A nanobody against a bacterial TfoX N-terminal domain-containing protein

A tyrosine on a helix near the start of the target chain, with a phenylalanine and several glutamates around it, gave this site its character: aromatic surface bordered by negative charge. The target was a bacterial TfoX N-terminal domain-containing protein, and the binder was a nanobody of 126 residues. All structures and binding effects described here were predicted, and none was measured.

Target sequence: MSASPEFVEYIKELFGSSLGALKGSKFFGGFAFKSGSKQFAMIMDNTLYFCVNDKTRPKYEALGMESFSYATQKRRVNVKKYYSAPEDLFEDNEKLIAWAKEAIESAYTGVERVA

Starting nanobody: QVQLVESGGGLVQPGGSLRLSCAASGFSGGFFSRYAMGWFRQAPGQGLEAVAAISAFSLGKYYADSVKGRFTISRDNSKNTLYLQMNSLRAEDTAVYYCAAGRVRRIRDIGEYKYWGQGTLVTVSS

Structure prediction before any mutation:
Amino acid sequence: MSASPEFVEYIKELFGSSLGALKGSKFFGGFAFKSGSKQFAMIMDNTLYFCVNDKTRPKYEALGMESFSYATQKRRVNVKKYYSAPEDLFEDNEKLIAWAKEAIESAYTGVERVA
Amino acid sequence: QVQLVESGGGLVQPGGSLRLSCAASGFSGGFFSRYAMGWFRQAPGQGLEAVAAISAFSLGKYYADSVKGRFTISRDNSKNTLYLQMNSLRAEDTAVYYCAAGRVRRIRDIGEYKYWGQGTLVTVSS
């Protein structure tokens, strides 16, 4: 349900060495990717999610991407820090890498960007 | 050891439909799912062009502009089979259609595909 080994290895292959040294570990029934000390991506239910901040979240939402969510007995909980990666990123690895680099940046900067 | 065999080609009238299949063999277990797959075609006197492609794990798809809305690529990883549903066929779709597989960085890039079938002819003619 969470993250099959084959899918995790595929995502690792797509990231390759282009993002520098990455660490990965199981995370709450899924798999988490870290750059340094910050988690920037995760796999839950064989879906890749990227970390966002207030600057980057709107473009995910404009493409119709949804935050990671789960249902409890009483409500749906939305994790607004993580949005699913758009399908078109898997057509062209260069695009995927660009969005992953942005996710790393978002994980380190939170809501603010330095010019 | 990997082999790709296309089937389903033939003669069809304009506006008709065909479904192409590509049976893959020689992959160990679930490793078929790790390959991008694509349909490429070559009309007489022309070069090979990408028609449609699907990533490993069916995460992303590509369609040439000329076939969007008419063709649908899909795969069944449990049966090691790739499909192309071709609807609303036109005379310009006449070509030999090739199935290809590879571990690629861009799924539409013909040069990154290592394994190729022998092709199946599709003729669209009144």
């Amino acid at each position: 349900m969470s993250a099959s080994p084959e899918f995790v290895e595929y995502i690792k292959e797509l990231f390759g060495s282009s993002l520098g040294a990455l660490k990965g570990s199981k995370f709450f029934g899924g798999f988490a990717f870290k750059s340094g000390s910050k988690q920037f991506a995760m796999i839950m239910d064989n879906t890749l999610y990227f970390c966002v901040n207030d600057k980057t979240r709107p473009k995910y939402e404009a493409l119709g991407m949804e935050s990671f969510s789960y249902a409890t007995q009483k409500r749906r909980v939305n994790v607004k820090k993580y949005y699913s990666a758009p399908e078109d990123l898997f057509e062209d690895n260069e695009k995927l890498i660009a969005w992953a680099k942005e996710a790393i940046e978002s994980a380190y900067t939170g809501v603010e960007r330095v010019a | 050891q990997v082999q790709l065999v296309e089937s389903g080609g033939g003669l069809v009238q304009p506006g008709g439909s065909l479904r192409l299949s590509c049976a893959a063999s020689g992959f160990s277990g679930g490793f078929f799912s790790r390959y991008a797959m694509g349909w490429f075609r070559q009309a007489p006197g022309q070069g090979l062009e990408a028609v449609a492609a699907i990533s490993a794990f069916s995460l992303g798809k590509y369609y040439a502009d000329s076939v969007k809305g008419r063709f649908t690529i899909s795969r069944d990883n449990s049966k090691n089979t790739l499909y192309l549903q071709m609807n609303s066929l036109r005379a310009e779709d006449t070509a030999v259609y090739y199935c290809a597989a590879g571990r690629v960085r861009r799924i539409r890039d013909i040069g990154e595909y290592k394994y190729w079938g022998q092709g199946t002819l599709v003729t669209v003619s009144s």

Residues were numbered sequentially along each chain, not by an antibody scheme. In the starting model, the binder's CDR2 loop covered the aromatic surface. Its Ala56 rested on target Tyr10, its Phe57 on target Glu6, Phe7 and Tyr10, and its Leu59 on target Phe7, Tyr10 and Phe90. Binder Arg34 in CDR1 and Arg103 in CDR3 formed salt bridges with target Glu13, while Arg105, Arg106 and Ile107 of CDR3 ran alongside target Glu91, Asp92 and Asn93. Each trial was built on and compared with the best design so far, called the baseline.

The first trial assessed F57Y in CDR2, and the binder was predicted to underperform the baseline by a wide margin. Phe57 had lain against target Glu6, Phe7 and Tyr10, but the variant could not be placed on the target with confidence. Tyrosine adds only a hydroxyl, which suggested little room there for a polar extension of the ring.

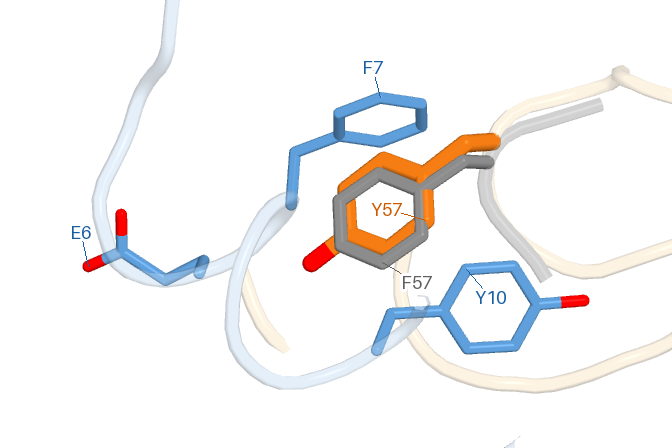
F57Y beside target Glu6, Phe7 and Tyr10, with the old side chain in gray, the new one in orange and the target's residues in blue. These views use one predicted model apiece and draw its polar contacts as dashes; the text counts only contacts that most of the models share.

When R34G in CDR1 was combined with F57N, predicted binding suffered severely. Glycine removed the side chain that had paired with target Glu13, and asparagine put a small polar group in place of the ring. No reliable complex emerged, and either loss could have been responsible.

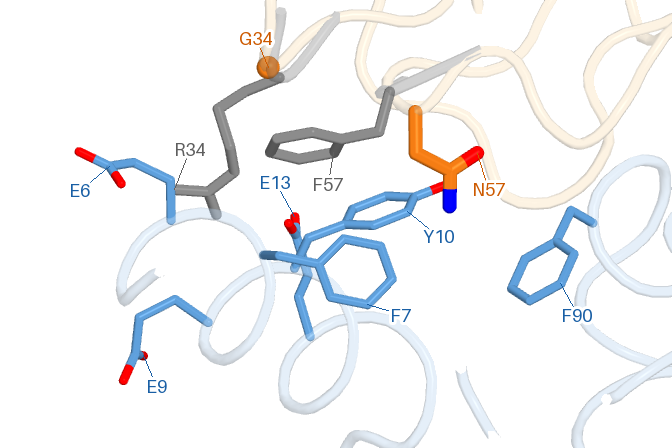
R34G and F57N, laid onto the baseline pose, with target Glu6, Phe7, Glu9, Tyr10, Glu13 and Phe90.

With G30S in CDR1, the binder was expected to bind the target much as before. Neither glycine nor serine made lasting contact. Elsewhere, the salt bridge between binder Arg103 and target Glu13 disappeared without evident cost. The starting design remained the baseline.

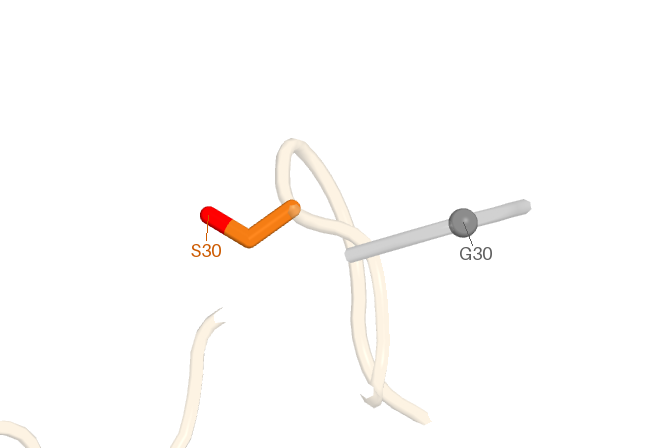
G30S, with the old binder laid onto the new pose and no target residue near enough to be drawn.

Predicted affinity for the variant carrying L59P and K61R in CDR2 went down steeply. Leu59 had touched target Phe7, Tyr10 and Phe90, whereas Lys61 had only grazed target Glu91. The variant found no dependable binding position. Proline may have both removed hydrophobic contact and distorted the loop, although the trial did not separate the substitutions.

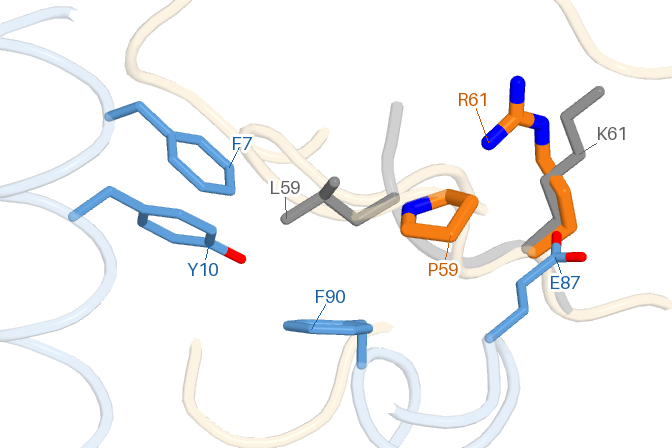
L59P and K61R, laid onto the baseline pose, with target Phe7, Tyr10, Glu87 and Phe90.

With F31S in CDR1, the modelled binder appeared to bind the target more tightly. Phe31 had found no steady partner, but Ser31 formed a hydrogen bond to target Glu6. A small hydrogen-bond donor probably suited this acidic edge better than a large nonpolar ring. The substitution entered the baseline, in which binder Arg34 also leaned on target Tyr10.

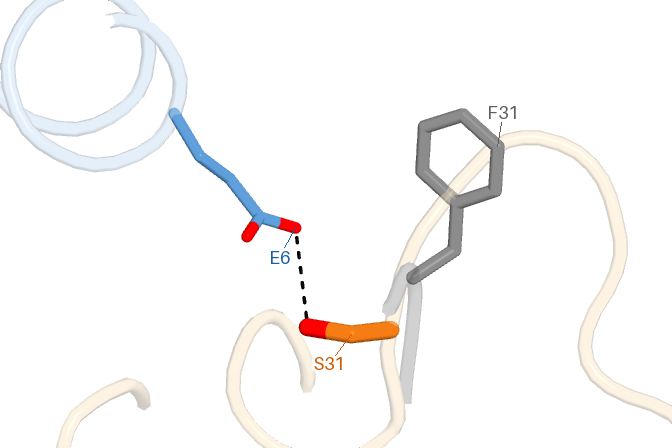
F31S beside target Glu6.

The next trial assessed F57Y on this new background, and the binder was computed to fall far short of the baseline. This time the contacts could be read. Tyr57 stayed against target Phe7 and Tyr10 but left Glu6, and binder Arg34 lost its contact with Tyr10. The hydroxyl seemed to disturb a close fit shared by CDR1 and CDR2.

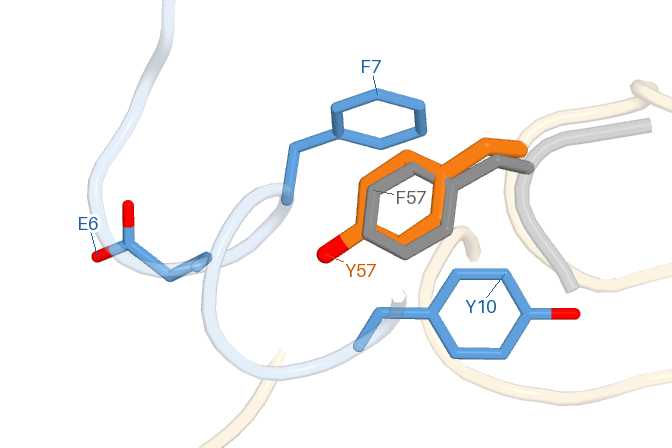
F57Y with target Glu6, Phe7 and Tyr10.

As for S31F together with R34S, predicted binding suffered. The restored Phe31 lay against target Glu6 but gave up the hydrogen bond. Ser34 kept neither the arginine's salt bridge with target Glu13 nor its contact with Tyr10, presumably for want of charge and reach. Since the pair also undid a favorable substitution, the cost of losing Arg34 remained uncertain.

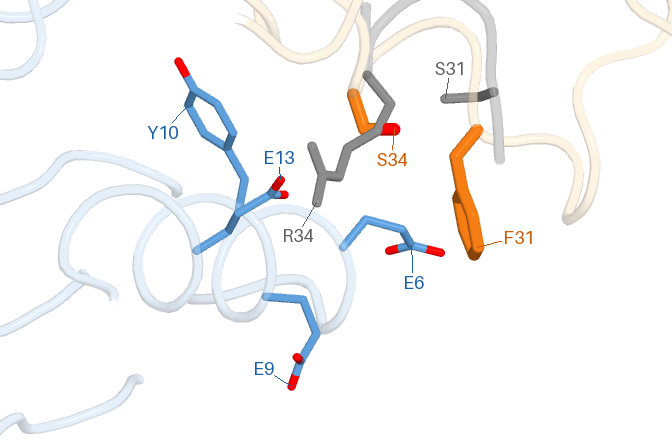
S31F and R34S with target Glu6, Glu9, Tyr10 and Glu13.

With F57I in CDR2 and R106K in CDR3, the binder was expected to bind far less avidly. Phe57 had fitted against the target's Tyr10 helix and Arg106 had paired with target Asp92, but the variant gave no trustworthy arrangement. Hydrophobicity and charge were both conserved, so side-chain shape probably mattered at one position or both.

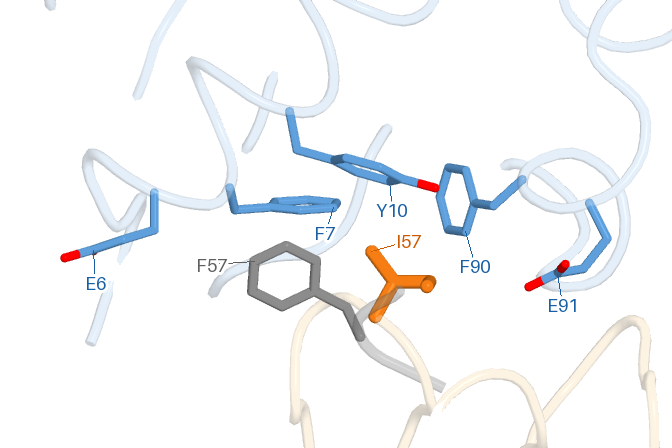
F57I with target Glu6, Phe7, Tyr10, Phe90 and Glu91.

Predicted affinity for the S33R variant stayed about the same. In CDR1, Ser33 had only brushed target Glu6, and Arg33 formed a salt bridge with it. Surface ion pairs often repay little more than the cost of shedding water and ordering a long side chain, which may have applied here. The baseline kept Ser33.

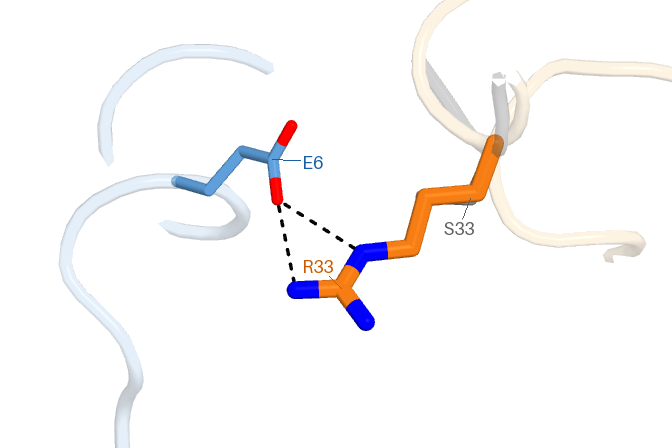
S33R beside target Glu6.

A56I in CDR2 was then assessed with R106K, and the binder was predicted to underperform the baseline badly. Ala56 had sat directly against target Tyr10 and Arg106 against target Asp92; the variant could not be positioned reliably. A branched isoleucine may have been too bulky for the space a methyl group had filled, but the lysine could also have contributed.

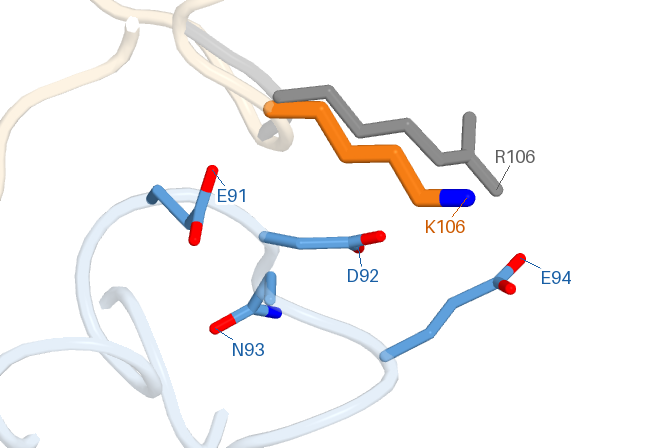
R106K, laid onto the baseline pose, with target Glu91, Asp92, Asn93 and Glu94.

When G30H accompanied L59Y, computed binding suffered. His30 lost the glycine's faint contact with target Glu6. Tyr59 still met target Phe7 and Phe90 and gained a hydrogen bond to the backbone of target Asn46, but it no longer touched Tyr10. The new bond apparently did not make up for the altered packing.

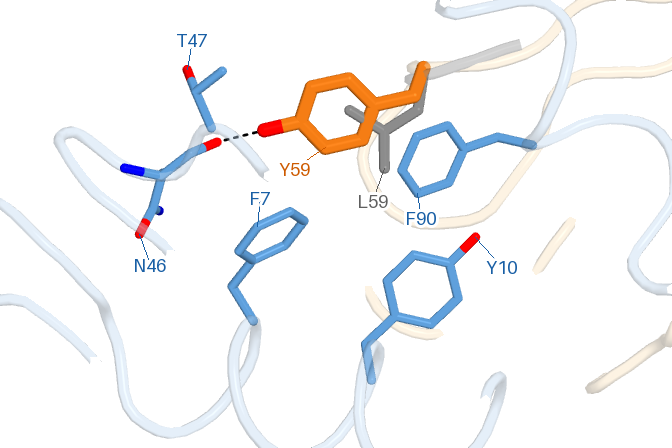
L59Y with target Phe7, Tyr10, Asn46, Thr47 and Phe90.

With R105Q and R106K in CDR3, the binder was expected to bind less avidly. Gln105 preserved the packing and main-chain hydrogen bond with target Asn93, and Lys106 preserved the packing and salt bridge with target Asp92. The contacts therefore did not explain the decline. Reduced positive charge near an acidic surface was one possible cause.

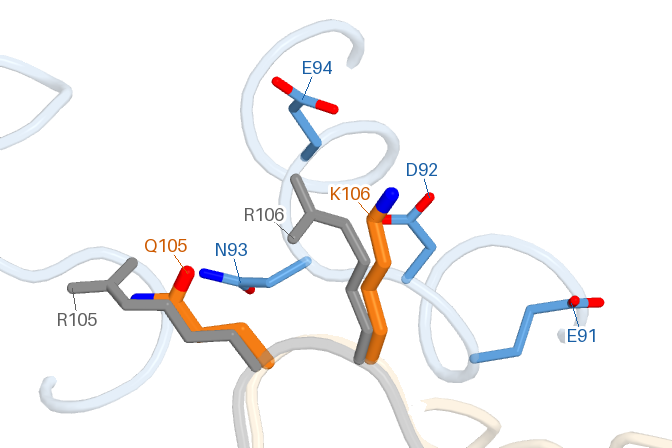
R105Q and R106K with target Glu91, Asp92, Asn93 and Glu94.

Predicted affinity for the G60L variant went down. Gly60 in CDR2 had scarcely reached target Glu87 and Phe90, whereas leucine pressed against Glu87 and Glu91. The effects spread to CDR3, where Arg105 lost its main-chain hydrogen bond with target Asn93 and Arg106 its packing against target Asp92. Binder Ile107 exchanged its backbone-to-backbone bond with target Glu91 for a different hydrogen bond to that residue. The added bulk seemed to push the neighboring loop out of alignment.

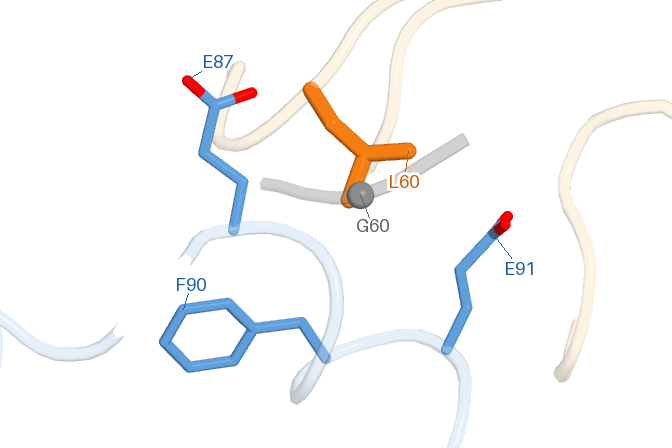
G60L with target Glu87, Phe90 and Glu91.

L59Y was next assessed alone, and the binder was computed to perform far below the baseline. Leucine's contacts with target Phe7, Tyr10 and Phe90 gave way to a complex too uncertain to interpret. A long, rigid, polar-tipped side chain probably fitted poorly among those rings. The contacts did not show why the decline had been milder alongside G30H.

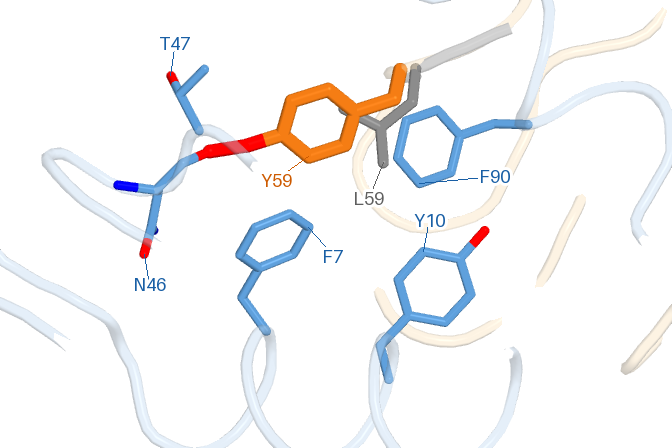
L59Y among target Phe7, Tyr10, Asn46, Thr47 and Phe90.

In the case of R34I with R106Y, predicted binding suffered heavily. The substitutions removed the positive charges that had paired with target Glu13 and Asp92, and no convincing bound structure remained. This was consistent with a need for charge complementarity, though the share of each position was unknown.

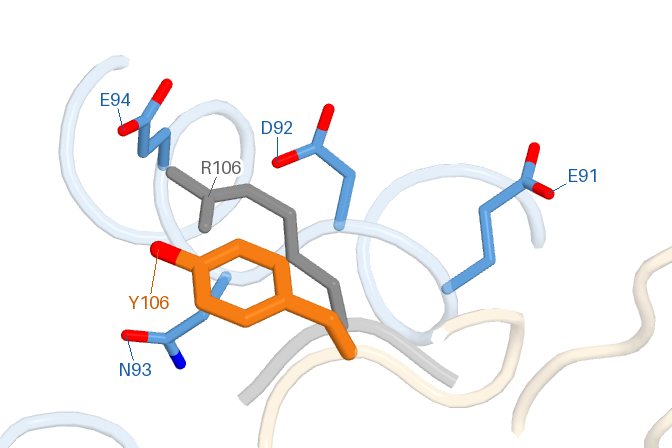
R106Y with target Glu91, Asp92, Asn93 and Glu94.

With G60A and Y62W in CDR2, the binder was expected to bind more avidly. Both original residues had made only glancing contact. Ala60 now settled against target Phe90 and Glu91, and Trp62 against Glu91. A methyl group may have filled space at position 60 without the disturbance seen with leucine, but neither substitution was tested alone. Both joined F31S in the baseline.

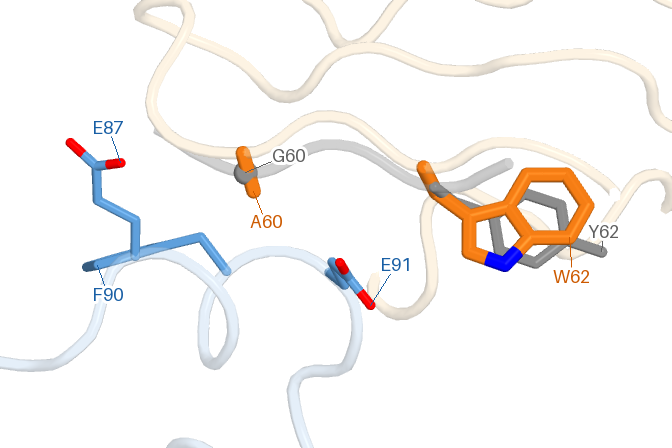
G60A and Y62W with target Glu87, Phe90 and Glu91.

With S33R and L59I, the modelled binder appeared to bind the target more tightly. Ser33 had no steady contact in this baseline, whereas Arg33 lay against target Glu6 and formed a salt bridge with it, although binder Ser31 lost a backbone hydrogen bond to the same glutamate. Leu59 had by now been touching target Phe7 and Phe90, and Ile59 kept both while adding Glu87. The earlier neutral result for S33R hinted that isoleucine mattered more, but that result came from a different baseline. Both substitutions were kept.

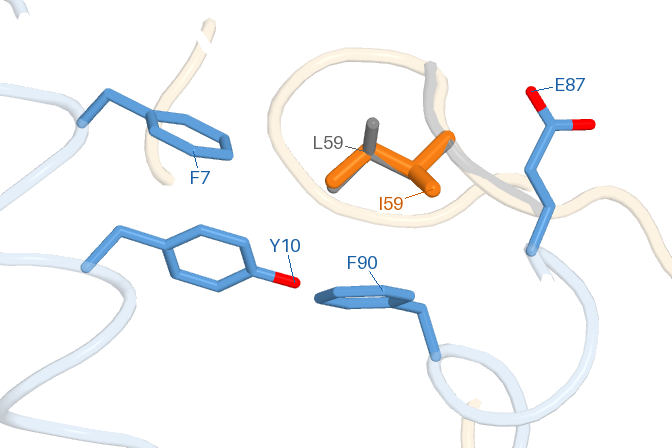
L59I with target Phe7, Tyr10, Glu87 and Phe90.

This last variant was the best of the series. It carried F31S, S33R, L59I, G60A and Y62W, had a confidently modelled interface, and was predicted to bind far better than the starting design.

Final nanobody: QVQLVESGGGLVQPGGSLRLSCAASGFSGGSFRRYAMGWFRQAPGQGLEAVAAISAFSIAKWYADSVKGRFTISRDNSKNTLYLQMNSLRAEDTAVYYCAAGRVRRIRDIGEYKYWGQGTLVTVSS

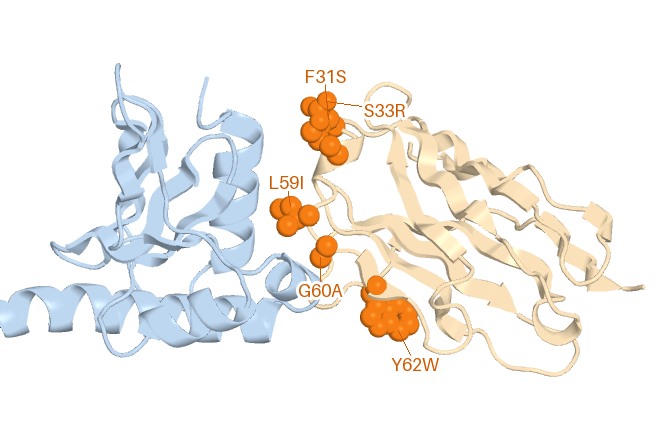
The whole final complex, with the target in pale blue, the binder in pale orange and the side chains that differ from the start as orange spheres.

For this target, the predictions favored a closely fitted hydrophobic CDR2 over target Phe7, Tyr10 and Phe90. That meant phenylalanine at binder position 57, a branched aliphatic residue at 59 (isoleucine in the best design), and small residues at 56 and 60, both finally alanine. Tryptophan at 62 accompanied a gain, although its contact with target Glu91 was not among those of the final interface.

Around that core, the predictions favored hydrogen-bond donors and positive charge. Binder Ser31 and Arg33 faced target Glu6, Arg34 and Arg103 faced target Glu13, and Arg106 faced target Asp92, though the salt bridges from positions 33 and 103 seemed to count for little alone. The main chain of binder Arg105 and Ile107 was best left paired with that of target Asn93 and Glu91. The clearest things to avoid were tyrosine at binder position 57 or 59, leucine at 60 and phenylalanine at 31. Paired substitutions also argued, less directly, against bulk at 56, a nonaromatic residue at 57, proline at 59, and replacing the arginines at 34, 105 and 106.